# Recognition of a YCII-related domain by an antibody Fv

The target is a YCII-related domain-containing protein from Actinomycetes. The site considered here combines a helical face, bearing both hydrophobic and polar side chains, with neighbouring strands and loops.

Target sequence: MRYLVTLKVTAQPDGPPPADLMDAIMKLGQEATESGSLLDTGGLAPSSEGARVEISGGRLIVSDGPFAEAKEMISYALYEVRSKEEAVEWASRFVRLHRDLWPGWEGEADVLRLFGPADFAPPA

Starting Fv: VH: EVQLVQSGAEVKKPGASVKVSCKASGYTFAGYRMHWVRQAPGQGLEWIGGIKIRNRETFYRRKFQGRVTMTADTSTSTVYMELSSLRSEDTAVYYCARGGIFFPNILAYWGQGTLVTVSS VL: DVQVTQSPSSLSASVGDRVTITCRSSQSLKSTLGYNLLSWYLHKPGKAPQLLIYEASTRASGVPDRFSGSGSGTDFTLTISSLQPEDFATYYCQQGFGSPITFGQGTKVEIK

Modelled complex:
């Protein structure tokens, strides 16, 4: 099963990330990749660099960012795991590292089930 | 242990092509990006491009677009960089380098380098 | 494209000297996660480049503690607190924030 995990940071301490946090994050990423669980990950630019395309009242509307959101999505990870609980555990380990090693950091991760082509294809 | 072992030195004439290999070991080959960086004599380091192994997506520096092709063979854990229409200014040492997972542009592991000499 | 510029282009120093190299970026290298996507490499002729510092200030595994990095946003510094004979090399900063990846022009550290 595939899960998309999205991250939003709501409070970030001043200064650079601590060195022990950086080491721990790199090790976590290696572990997730070597186990076959982490398929892809990336950071997002602020919504001020983005655009929104929408239909409203039957009209196509294209508007530049920033978007009026309280929390912006700033990164994503794509997991291939056996259950939602496994995806939640990977996300939990990531956010706990920030909590434990970077005092004052606050953020949240949404764990969302991703359907693939096999979820819409008839059985062979 | 992560190792990147490159093919041997090459001597080429202008207008020819060269294909440099980079054999990876000690890690999950498909999970990481591979980058290529060169250094011409008396010059600094110059990024050529990279490839995401899992989906074969490539990223080339604009000056190399149309002349460079990066490929991967997962059965041999080997990345290739082919540079065509060689010029004398393409004389350089060519390196492969592996990116990180959450930080794909941190180049912690490098091949030993491959000298490519282009001379008339 | 994001440009990074090193200063100085070269310097001469003696063993035991404190050496400081600066790197300036044309735009902030701070990601939305708060990471400064700037790395430092050591390069000797005939050798592969060696990662020294990543994320502006984090020392890579096996790198001696005489190497330190600092800075945030657009201005970064590599410091060698007491230069050793093996430290005579060319040093590069590298931004990993944008595509293409770019390196500084290099700083050659030579024995006086």
């Amino acid at each position: 099963m595939r899960y998309l995990v999205t991250l939003k940071v709501t409070a970030q301490p001043d200064g650079p990330p601590p060195a022990d946090l950086m080491d721990a994050i790199m090790k976590l990423g290696q572990e997730a990749t070597e186990s076959g669980s982490l398929l892809d990950t990336g950071g997002l630019a602020p919504s001020s660099e983005g655009a929104r395309v929408e239909i409203s009242g039957g009209r196509l509307i294209v508007s530049d960012g920033p978007f009026a959101e309280a929390k912006e999505m700033i990164s994503y990870a794509l997991y291939e795991v056996r259950s939602k609980e496994e995806a939640v555990e990977w996300a939990s380990r990531f956010v706990r590292l920030h909590r434990d090693l970077w005092p004052g950091w606050e953020g949240e991760a949404d764990v969302l089930r991703l359907f693939g082509p096999a979820d819409f294809a008839p059985p062979a | 242990e992560v190792q990147l072992v490159q093919s041997g030195a090459e001597v080429k004439k202008p207008g020819a092509s060269v294909k440099v290999s980079c054999k990876a070991s000690g890690y999950t080959f498909a999970g990481y990006r591979m980058h290529w960086v060169r250094q011409a004599p008396g010059q600094g380091l110059e990024w050529i491009g990279g490839i995401k192994i899992r989906n074969r997506e490539t990223f080339y520096r604009r000056k190399f677009q149309g002349r460079v092709t990066m490929t991967a063979d997962t059965s041999t854990s080997t990345v290739y960089m082919e540079l065509s229409s060689l010029r004398s200014e393409d004389t350089a040492v060519y390196y492969c380098a592996r990116g990180g997972i959450f930080f794909p542009n941190i180049l912690a592991y490098w091949g030993q380098g491959t000298l490519v000499t282009v001379s008339s | 494209d994001v440009q990074v510029t090193q200063s100085p282009s070269s310097l001469s120093a003696s063993v035991g000297d404190r050496v400081t190299i600066t790197c300036r970026s044309s735009q902030s290298l701070k990601s939305t996660l708060g990471y400064n996507l700037l790395s430092w490499y050591l390069h000797k002729p005939g050798k592969a480049p060696q990662l020294l510092i990543y994320e502006a200030s984090t020392r890579a595994s096996g790198v001696p503690d005489r190497f330190s990095g600092s800075g945030s946003g657009t201005d970064f510094t590599l410091t060698i607190s007491s230069l050793q004979p093996e430290d005579f090399a060319t040093y590069y900063c590298q931004q990993g924030f944008g595509s293409p990846i770019t390196f500084g022009q290099g700083t050659k550290v030579e024995i006086k």

Nothing here has been assayed: structures and effects on binding alike are computed predictions. Numbering is sequential along each chain. Binder residues are marked VH or VL, and unmarked residues belong to the target.

## 1. VH phenylalanine 102 to leucine and VL glycine 34 to glutamine

These mutations, in CDR-H3 and CDR-L1 respectively, are predicted to give a worse binder than the starting design. One removes an aromatic ring and the other gives a flexible position a polar side chain. Neither design can be placed reliably on the target, so contacts offer no explanation.

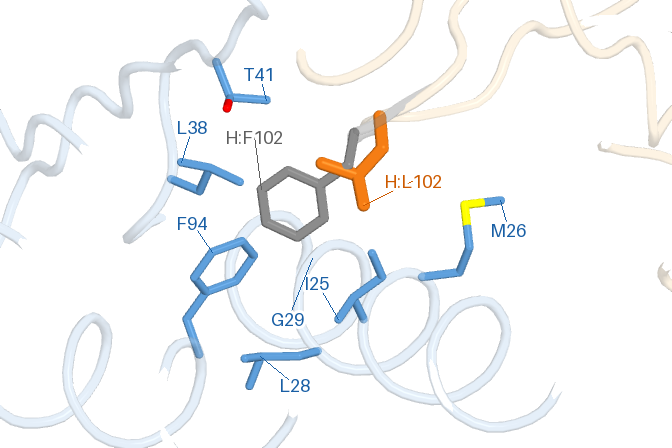
VH phenylalanine 102 (gray) to leucine (orange), with target residues including Ile25, Leu38 and Phe94 in blue. Here and below, any dashes link polar atoms that lie close in one sampled model; the discussion ignores those that don't recur across predictions.

## 2. VH lysine 52 to arginine

The lysine 52 to arginine variant looks, in prediction, like a worse binder than the start. This CDR-H2 mutation keeps the positive charge but spreads it over a larger, planar group. The binding pose remains uncertain, as does the cause of the loss.

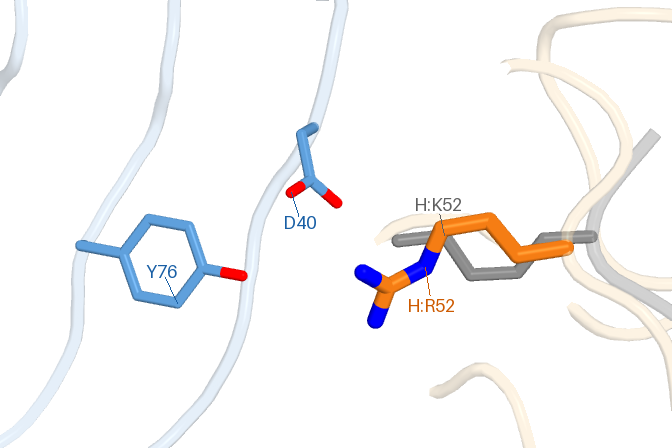
VH lysine 52 to arginine, with target Asp40 and Tyr76.

## 3. VH arginine 98 to asparagine

Arginine 98 to asparagine counts as a predicted loss for binding. A long cationic side chain at the base of CDR-H3 becomes a short neutral amide. This could alter the loop's support, but there is no dependable pose against which to check the idea.

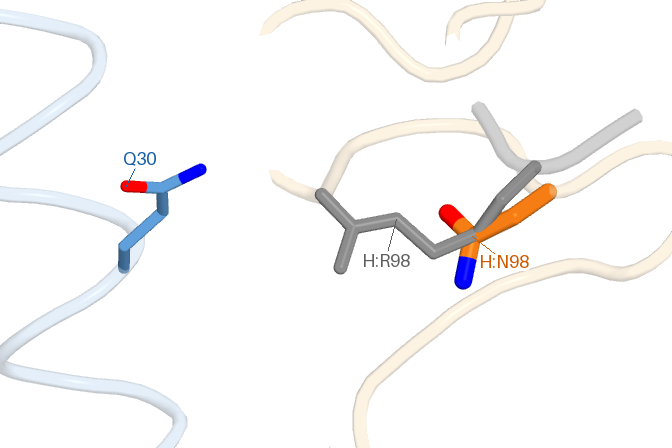
VH arginine 98 to asparagine, with target Gln30.

## 4. VH threonine 28 to histidine

When threonine 28 to histidine is introduced, modelled binding weakens. An imidazole replaces a small hydroxyl-bearing side chain in CDR-H1, with the interface unresolved in both cases. The start remains the best design so far.

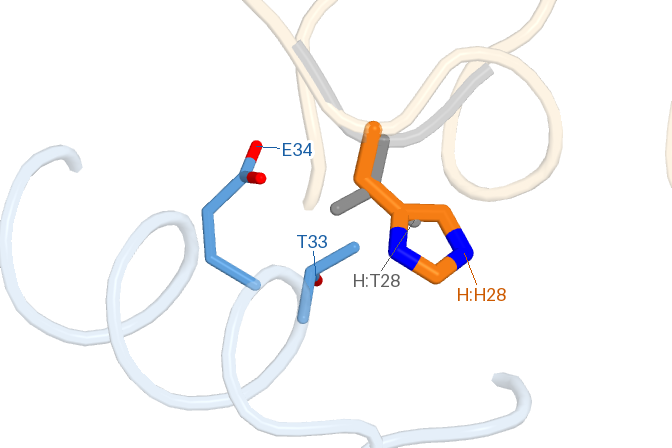
VH threonine 28 to histidine, with target Thr33 and Glu34.

## 5. VH isoleucine 101 to valine

Carrying isoleucine 101 to valine, the Fv is greatly improved in predicted binding and becomes the best design so far. A defined pose now emerges, with VH Val101 of CDR-H3 resting against Gly29 and Thr33 on the target helix.

Glycine leaves a shallow hollow in a helical surface, allowing a partner to approach closely. Valine keeps isoleucine's branching but is one carbon smaller, and plausibly fits where the longer residue cannot.

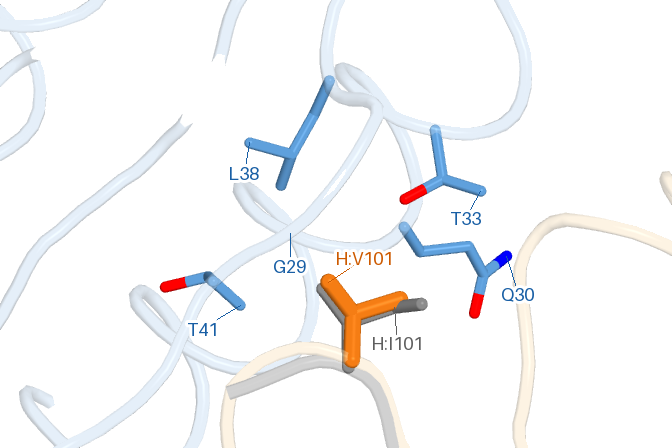
VH isoleucine 101 to valine, with target Gly29, Thr33 and Leu38.

## 6. VH tyrosine 32 to glutamine and VL threonine 32 to methionine

The Fv bearing this pair is expected to engage the target far less tightly than the best design so far. Beforehand, VH Tyr32 in CDR-H1 lies against Thr33 and hydrogen-bonds to Glu34. VL Thr32 in CDR-L1 hydrogen-bonds to the Leu44 backbone amid Ala45, Pro46 and Ile74.

Afterwards, no reliable pose remains. Glutamine lacks the ring and methionine the hydroxyl, so either or both could be responsible.

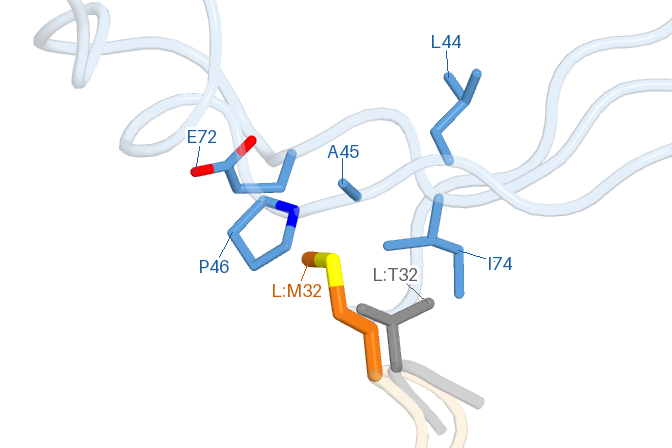
VL threonine 32 to methionine, with target Leu44, Ala45, Pro46 and Ile74.

## 7. VL tyrosine 35 to phenylalanine

Tyrosine 35 to phenylalanine, in CDR-L1, is predicted to give a worse binder. The ring still meets Pro17 and Met22, but the hydrogen bond to His98 leaves with the hydroxyl. A bond from the VL Gly34 backbone to Gln12 also disappears. Phenylalanine seems to offer nothing in exchange for these polar contacts.

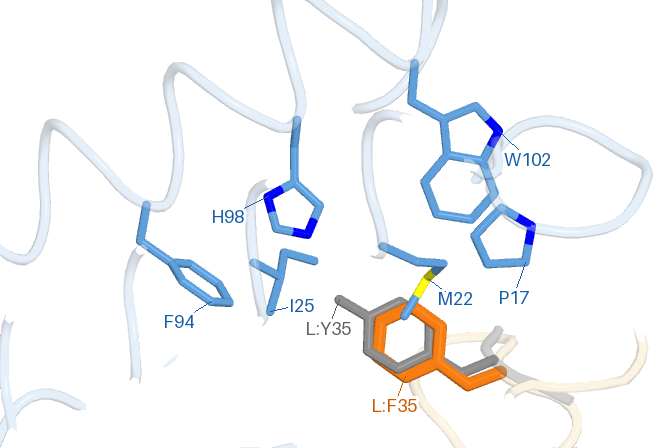
VL tyrosine 35 to phenylalanine, with target Pro17, Met22 and His98.

## 8. VL tyrosine 54 to histidine

As modelled, the tyrosine 54 to histidine variant looks like a worse binder than the best design so far. Both residues touch Met26 from this framework position, so the contacts do not explain the difference. The smaller, more polar imidazole may simply be a poorer partner for methionine.

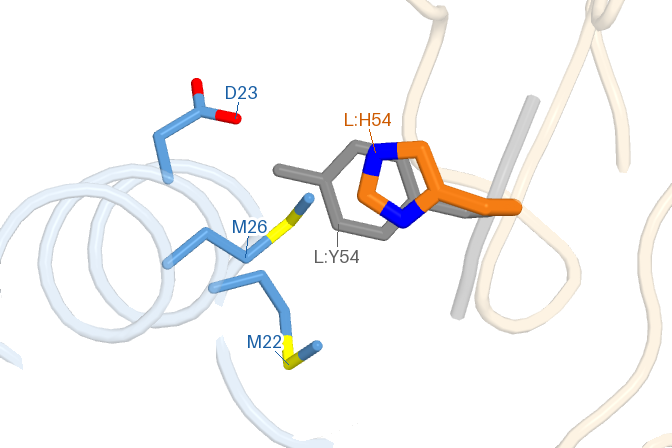
VL tyrosine 54 to histidine, with target Met22, Asp23 and Met26.

## 9. VH glycine 31 to arginine and VL glycine 34 to serine

Together these mutations count as a large predicted loss for binding. VH Gly31 in CDR-H1 only grazes Thr33, while VL Gly34 hydrogen-bonds through its backbone to Gln12. With both replaced, the pose becomes indeterminate. Added side chains might crowd the interface or disfavour a loop shape that glycine permits, but their effects cannot be separated.

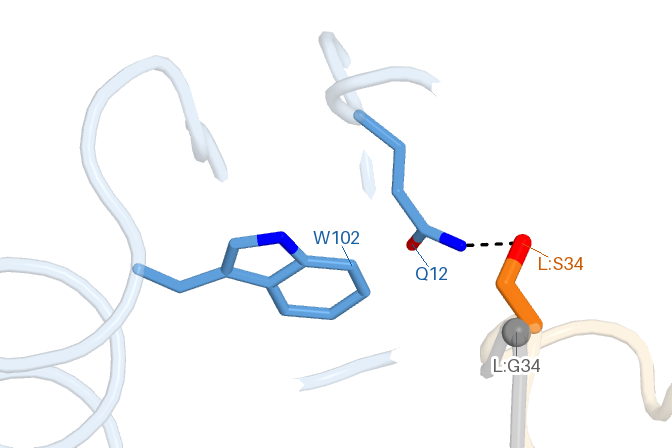
VL glycine 34 to serine, with target Gln12 and Trp102.

## 10. VL threonine 58 to tyrosine

When threonine 58 to tyrosine is introduced into CDR-L2, computed binding weakens. Tyrosine keeps threonine's contacts with Ala19 and Met22 and reaches Pro17, touching it and hydrogen-bonding to its backbone. VH Thr28 also gains contact with Glu34.

However, VH Phe103 parts from Ile25, VH Ile106 from Met26, and VL Gly34 from Gln12. The larger residue appears to win its local contacts by unsettling the rest of the interface.

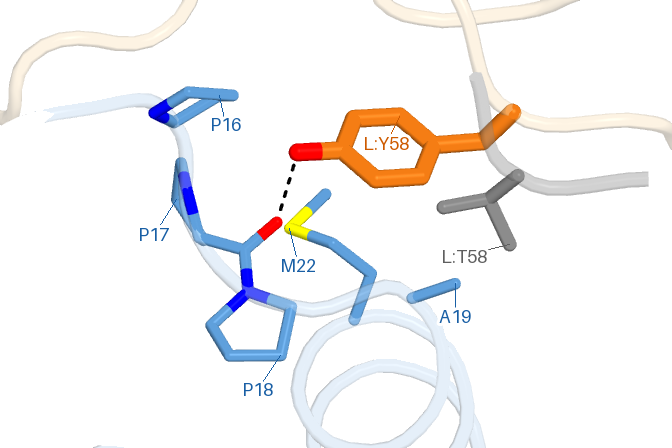
VL threonine 58 to tyrosine, with target Pro17, Ala19 and Met22.

## 11. VH arginine 54 to threonine and VH phenylalanine 103 to tryptophan

Carrying both mutations, the Fv is severely impaired in predicted binding. In CDR-H2, VH Arg54 lies along Leu39 and hydrogen-bonds to its backbone, whereas threonine scarcely reaches it. In CDR-H3, tryptophan retains phenylalanine's contacts with Met22, Ile25 and Met26, although VH Ile106 loses Met26. The missing hold on the strand, the bulkier ring, or both may account for the decline.

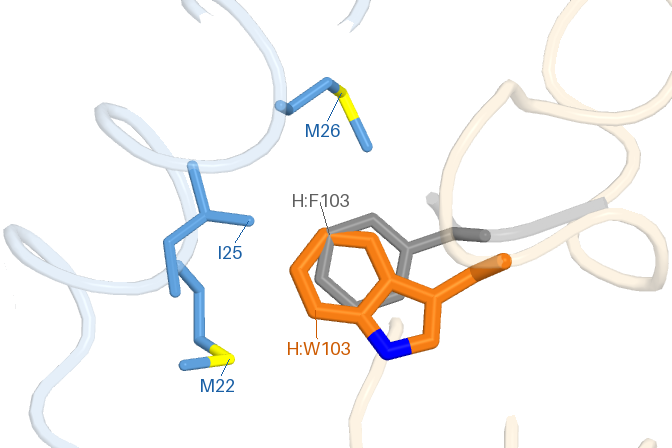
VH phenylalanine 103 to tryptophan, with target Met22, Ile25 and Met26.

## 12. VH glycine 100 to leucine

The Fv bearing glycine 100 to leucine is expected to bind far less tightly than the best design so far. This CDR-H3 glycine has no persistent target contact. Leucine reaches Met26, but VH Ile106 loses that same residue and VH Phe103 loses Ile25. The new hydrophobic bulk probably competes with its neighbours for a surface they already cover.

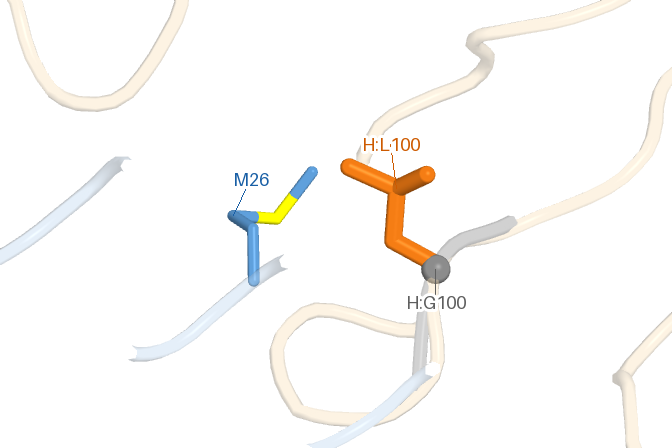
VH glycine 100 to leucine, with target Met26.

## 13. VH arginine 54 to tyrosine

Arginine 54 to tyrosine is predicted to give a worse binder. Tyrosine touches Leu39, Asp40 and Leu78 and hydrogen-bonds to Arg2, but forfeits arginine's bond to the Leu39 backbone. VL Thr32 also loses Pro46. Variant 11 lacks the same backbone bond, suggesting that arginine's long, flexible hydrogen-bond donor suits this strand.

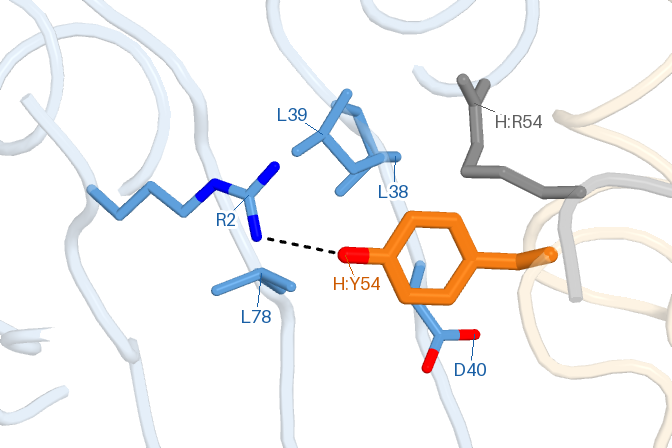
VH arginine 54 to tyrosine, with target Arg2, Leu39, Asp40 and Leu78.

## 14. VH phenylalanine 102 to leucine

In prediction, the phenylalanine 102 to leucine variant looks like a much worse binder than the best design so far. The phenyl ring spans Ile25, Gly29, Leu38, Thr41 and Phe94, of which leucine keeps only Ile25 and Thr41. VL Tyr35 gains Ile25, but VH Ile106 loses Met26 and VL Gly34 loses Gln12.

Hydrophobicity alone seems insufficient in a pocket suited to a broad, flat ring. This may also contribute to the outcome of variant 1.

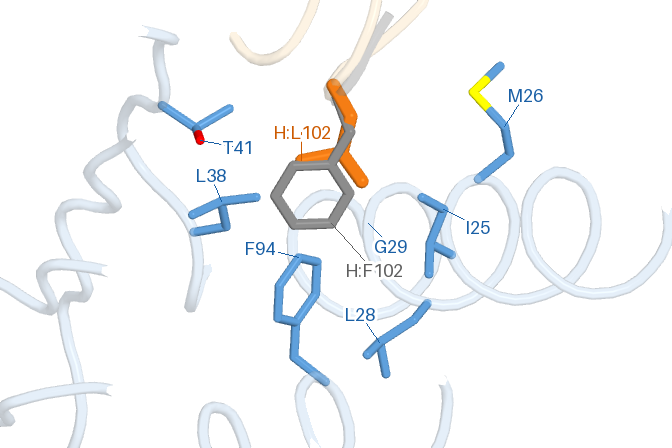
VH phenylalanine 102 to leucine, with target Ile25, Gly29, Leu38, Thr41 and Phe94.

## 15. VL threonine 32 to phenylalanine and VL tyrosine 35 to phenylalanine

This CDR-L1 pair counts as a predicted loss for binding. VL Phe32 touches Pro46, Glu72 and Ile74 but gives up Ala45 and the bond to the Leu44 backbone. VL Phe35 again lacks the His98 bond. The backbone bond to Gln12 shifts from VL Gly34 to VL Leu33, and VH Ile106 leaves Met26.

Because VL Phe35 is unfavourable alone in variant 7, the effect of VL Phe32 remains uncertain.

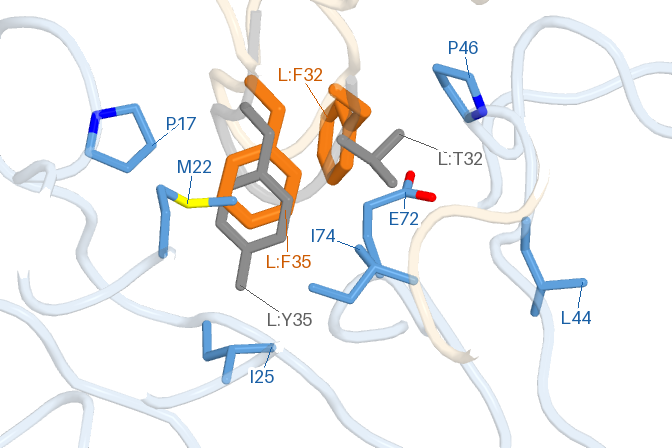
VL threonine 32 and tyrosine 35, each to phenylalanine, with target Pro17, Met22, Leu44, Pro46 and Ile74.

## 16. VL tyrosine 35 to tryptophan

When tyrosine 35 to tryptophan is introduced, modelled binding improves, and the mutation joins VH Val101 in the best design so far. The indole keeps Pro17 and Met22 and extends to Ile25.

As with phenylalanine, the His98 bond and the bond from VL Gly34 to Gln12 are lost. The larger ring apparently covers enough additional hydrophobic surface to outweigh that cost.

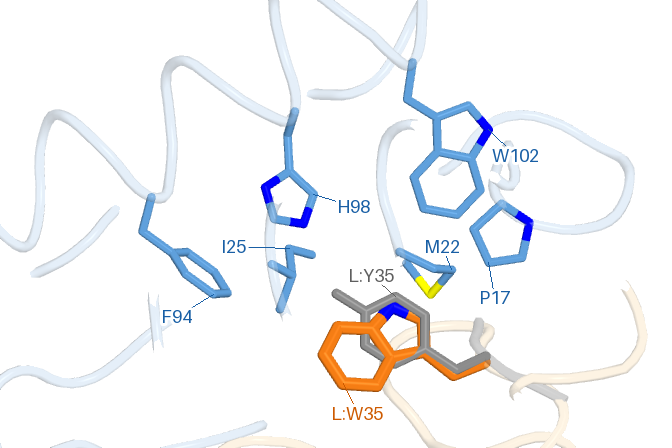
VL tyrosine 35 to tryptophan, with target Pro17, Met22, Ile25 and His98.

## 17. VH glycine 100 to aspartate and VH isoleucine 106 to valine

Carrying these CDR-H3 mutations, the Fv is improved in predicted binding, and both are kept. Where glycine has no lasting contact, VH Asp100 rests against Met26 and Gln30 and hydrogen-bonds to the latter. VH Val106 only brushes Met26, which isoleucine contacts more fully, and VL Tyr54 loses its packing against Met22.

Unlike leucine in variant 12, aspartate offers Gln30 a polar partner, and the smaller valine may make room for it. Neither mutation is examined alone, so the gain belongs to the pair.

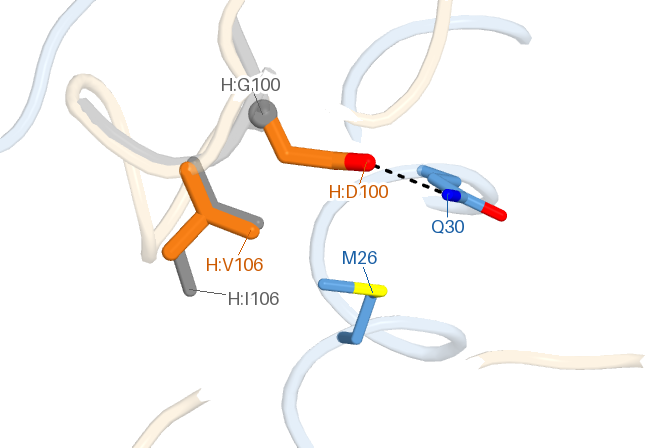
VH glycine 100 to aspartate and VH isoleucine 106 to valine, with target Met26 and Gln30.

## What the target asks of a binder

Variant 17 is the best design overall and is predicted to bind far better than the start, with a confidently modelled interface. It combines VH Asp100, VH Val101, VH Val106 and VL Trp35.

Final Fv: VH: EVQLVQSGAEVKKPGASVKVSCKASGYTFAGYRMHWVRQAPGQGLEWIGGIKIRNRETFYRRKFQGRVTMTADTSTSTVYMELSSLRSEDTAVYYCARGDVFFPNVLAYWGQGTLVTVSS VL: DVQVTQSPSSLSASVGDRVTITCRSSQSLKSTLGWNLLSWYLHKPGKAPQLLIYEASTRASGVPDRFSGSGSGTDFTLTISSLQPEDFATYYCQQGFGSPITFGQGTKVEIK

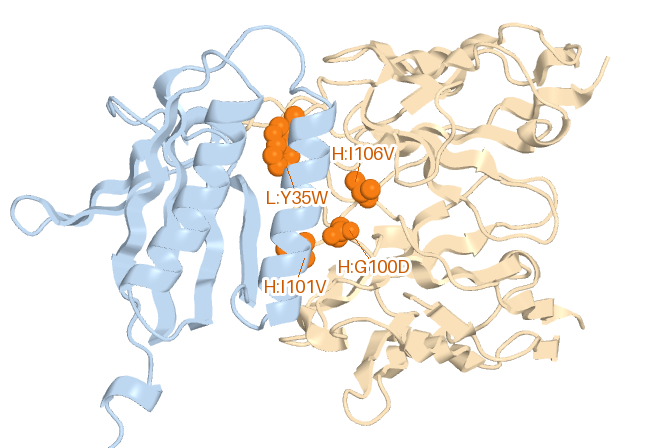
The whole final complex, with the target pale blue, the binder pale orange and side chains that differ from the start as orange spheres.

The predictions favour a closely fitted hydrophobic centre along the target helix. This calls for a compact valine at VH 101 over Gly29 and Thr33, and a phenyl ring at VH 102 among Ile25, Leu38 and Phe94. VH Phe103 covers Met22, Ile25 and Met26, while a broad indole at VL 35 bridges Pro17, Met22 and Ile25. An aromatic VL Tyr54 at Met26, VL Glu55 at Pro17 and a small VL Thr58 at Ala19 complete this face.

Around the centre, they favour polar groups of suitable reach. VH Arg54 and VL Thr32 hydrogen-bond to the target backbone at Leu39 and Leu44 respectively, and VH Lys52 forms a salt bridge with Asp40. VH Thr28 and VH Tyr32 bond to Glu34, and VH Asp100, accompanied by VH Val106, bonds to Gln30.

They disfavour extra hydrophobic bulk at VH 100, VH 101 and VL 58, removal of the ring at VH 102, and the loss of hydrogen bonds without adequate compensation. On this surface, a new contact is expected to help only when it is worth more than those it displaces.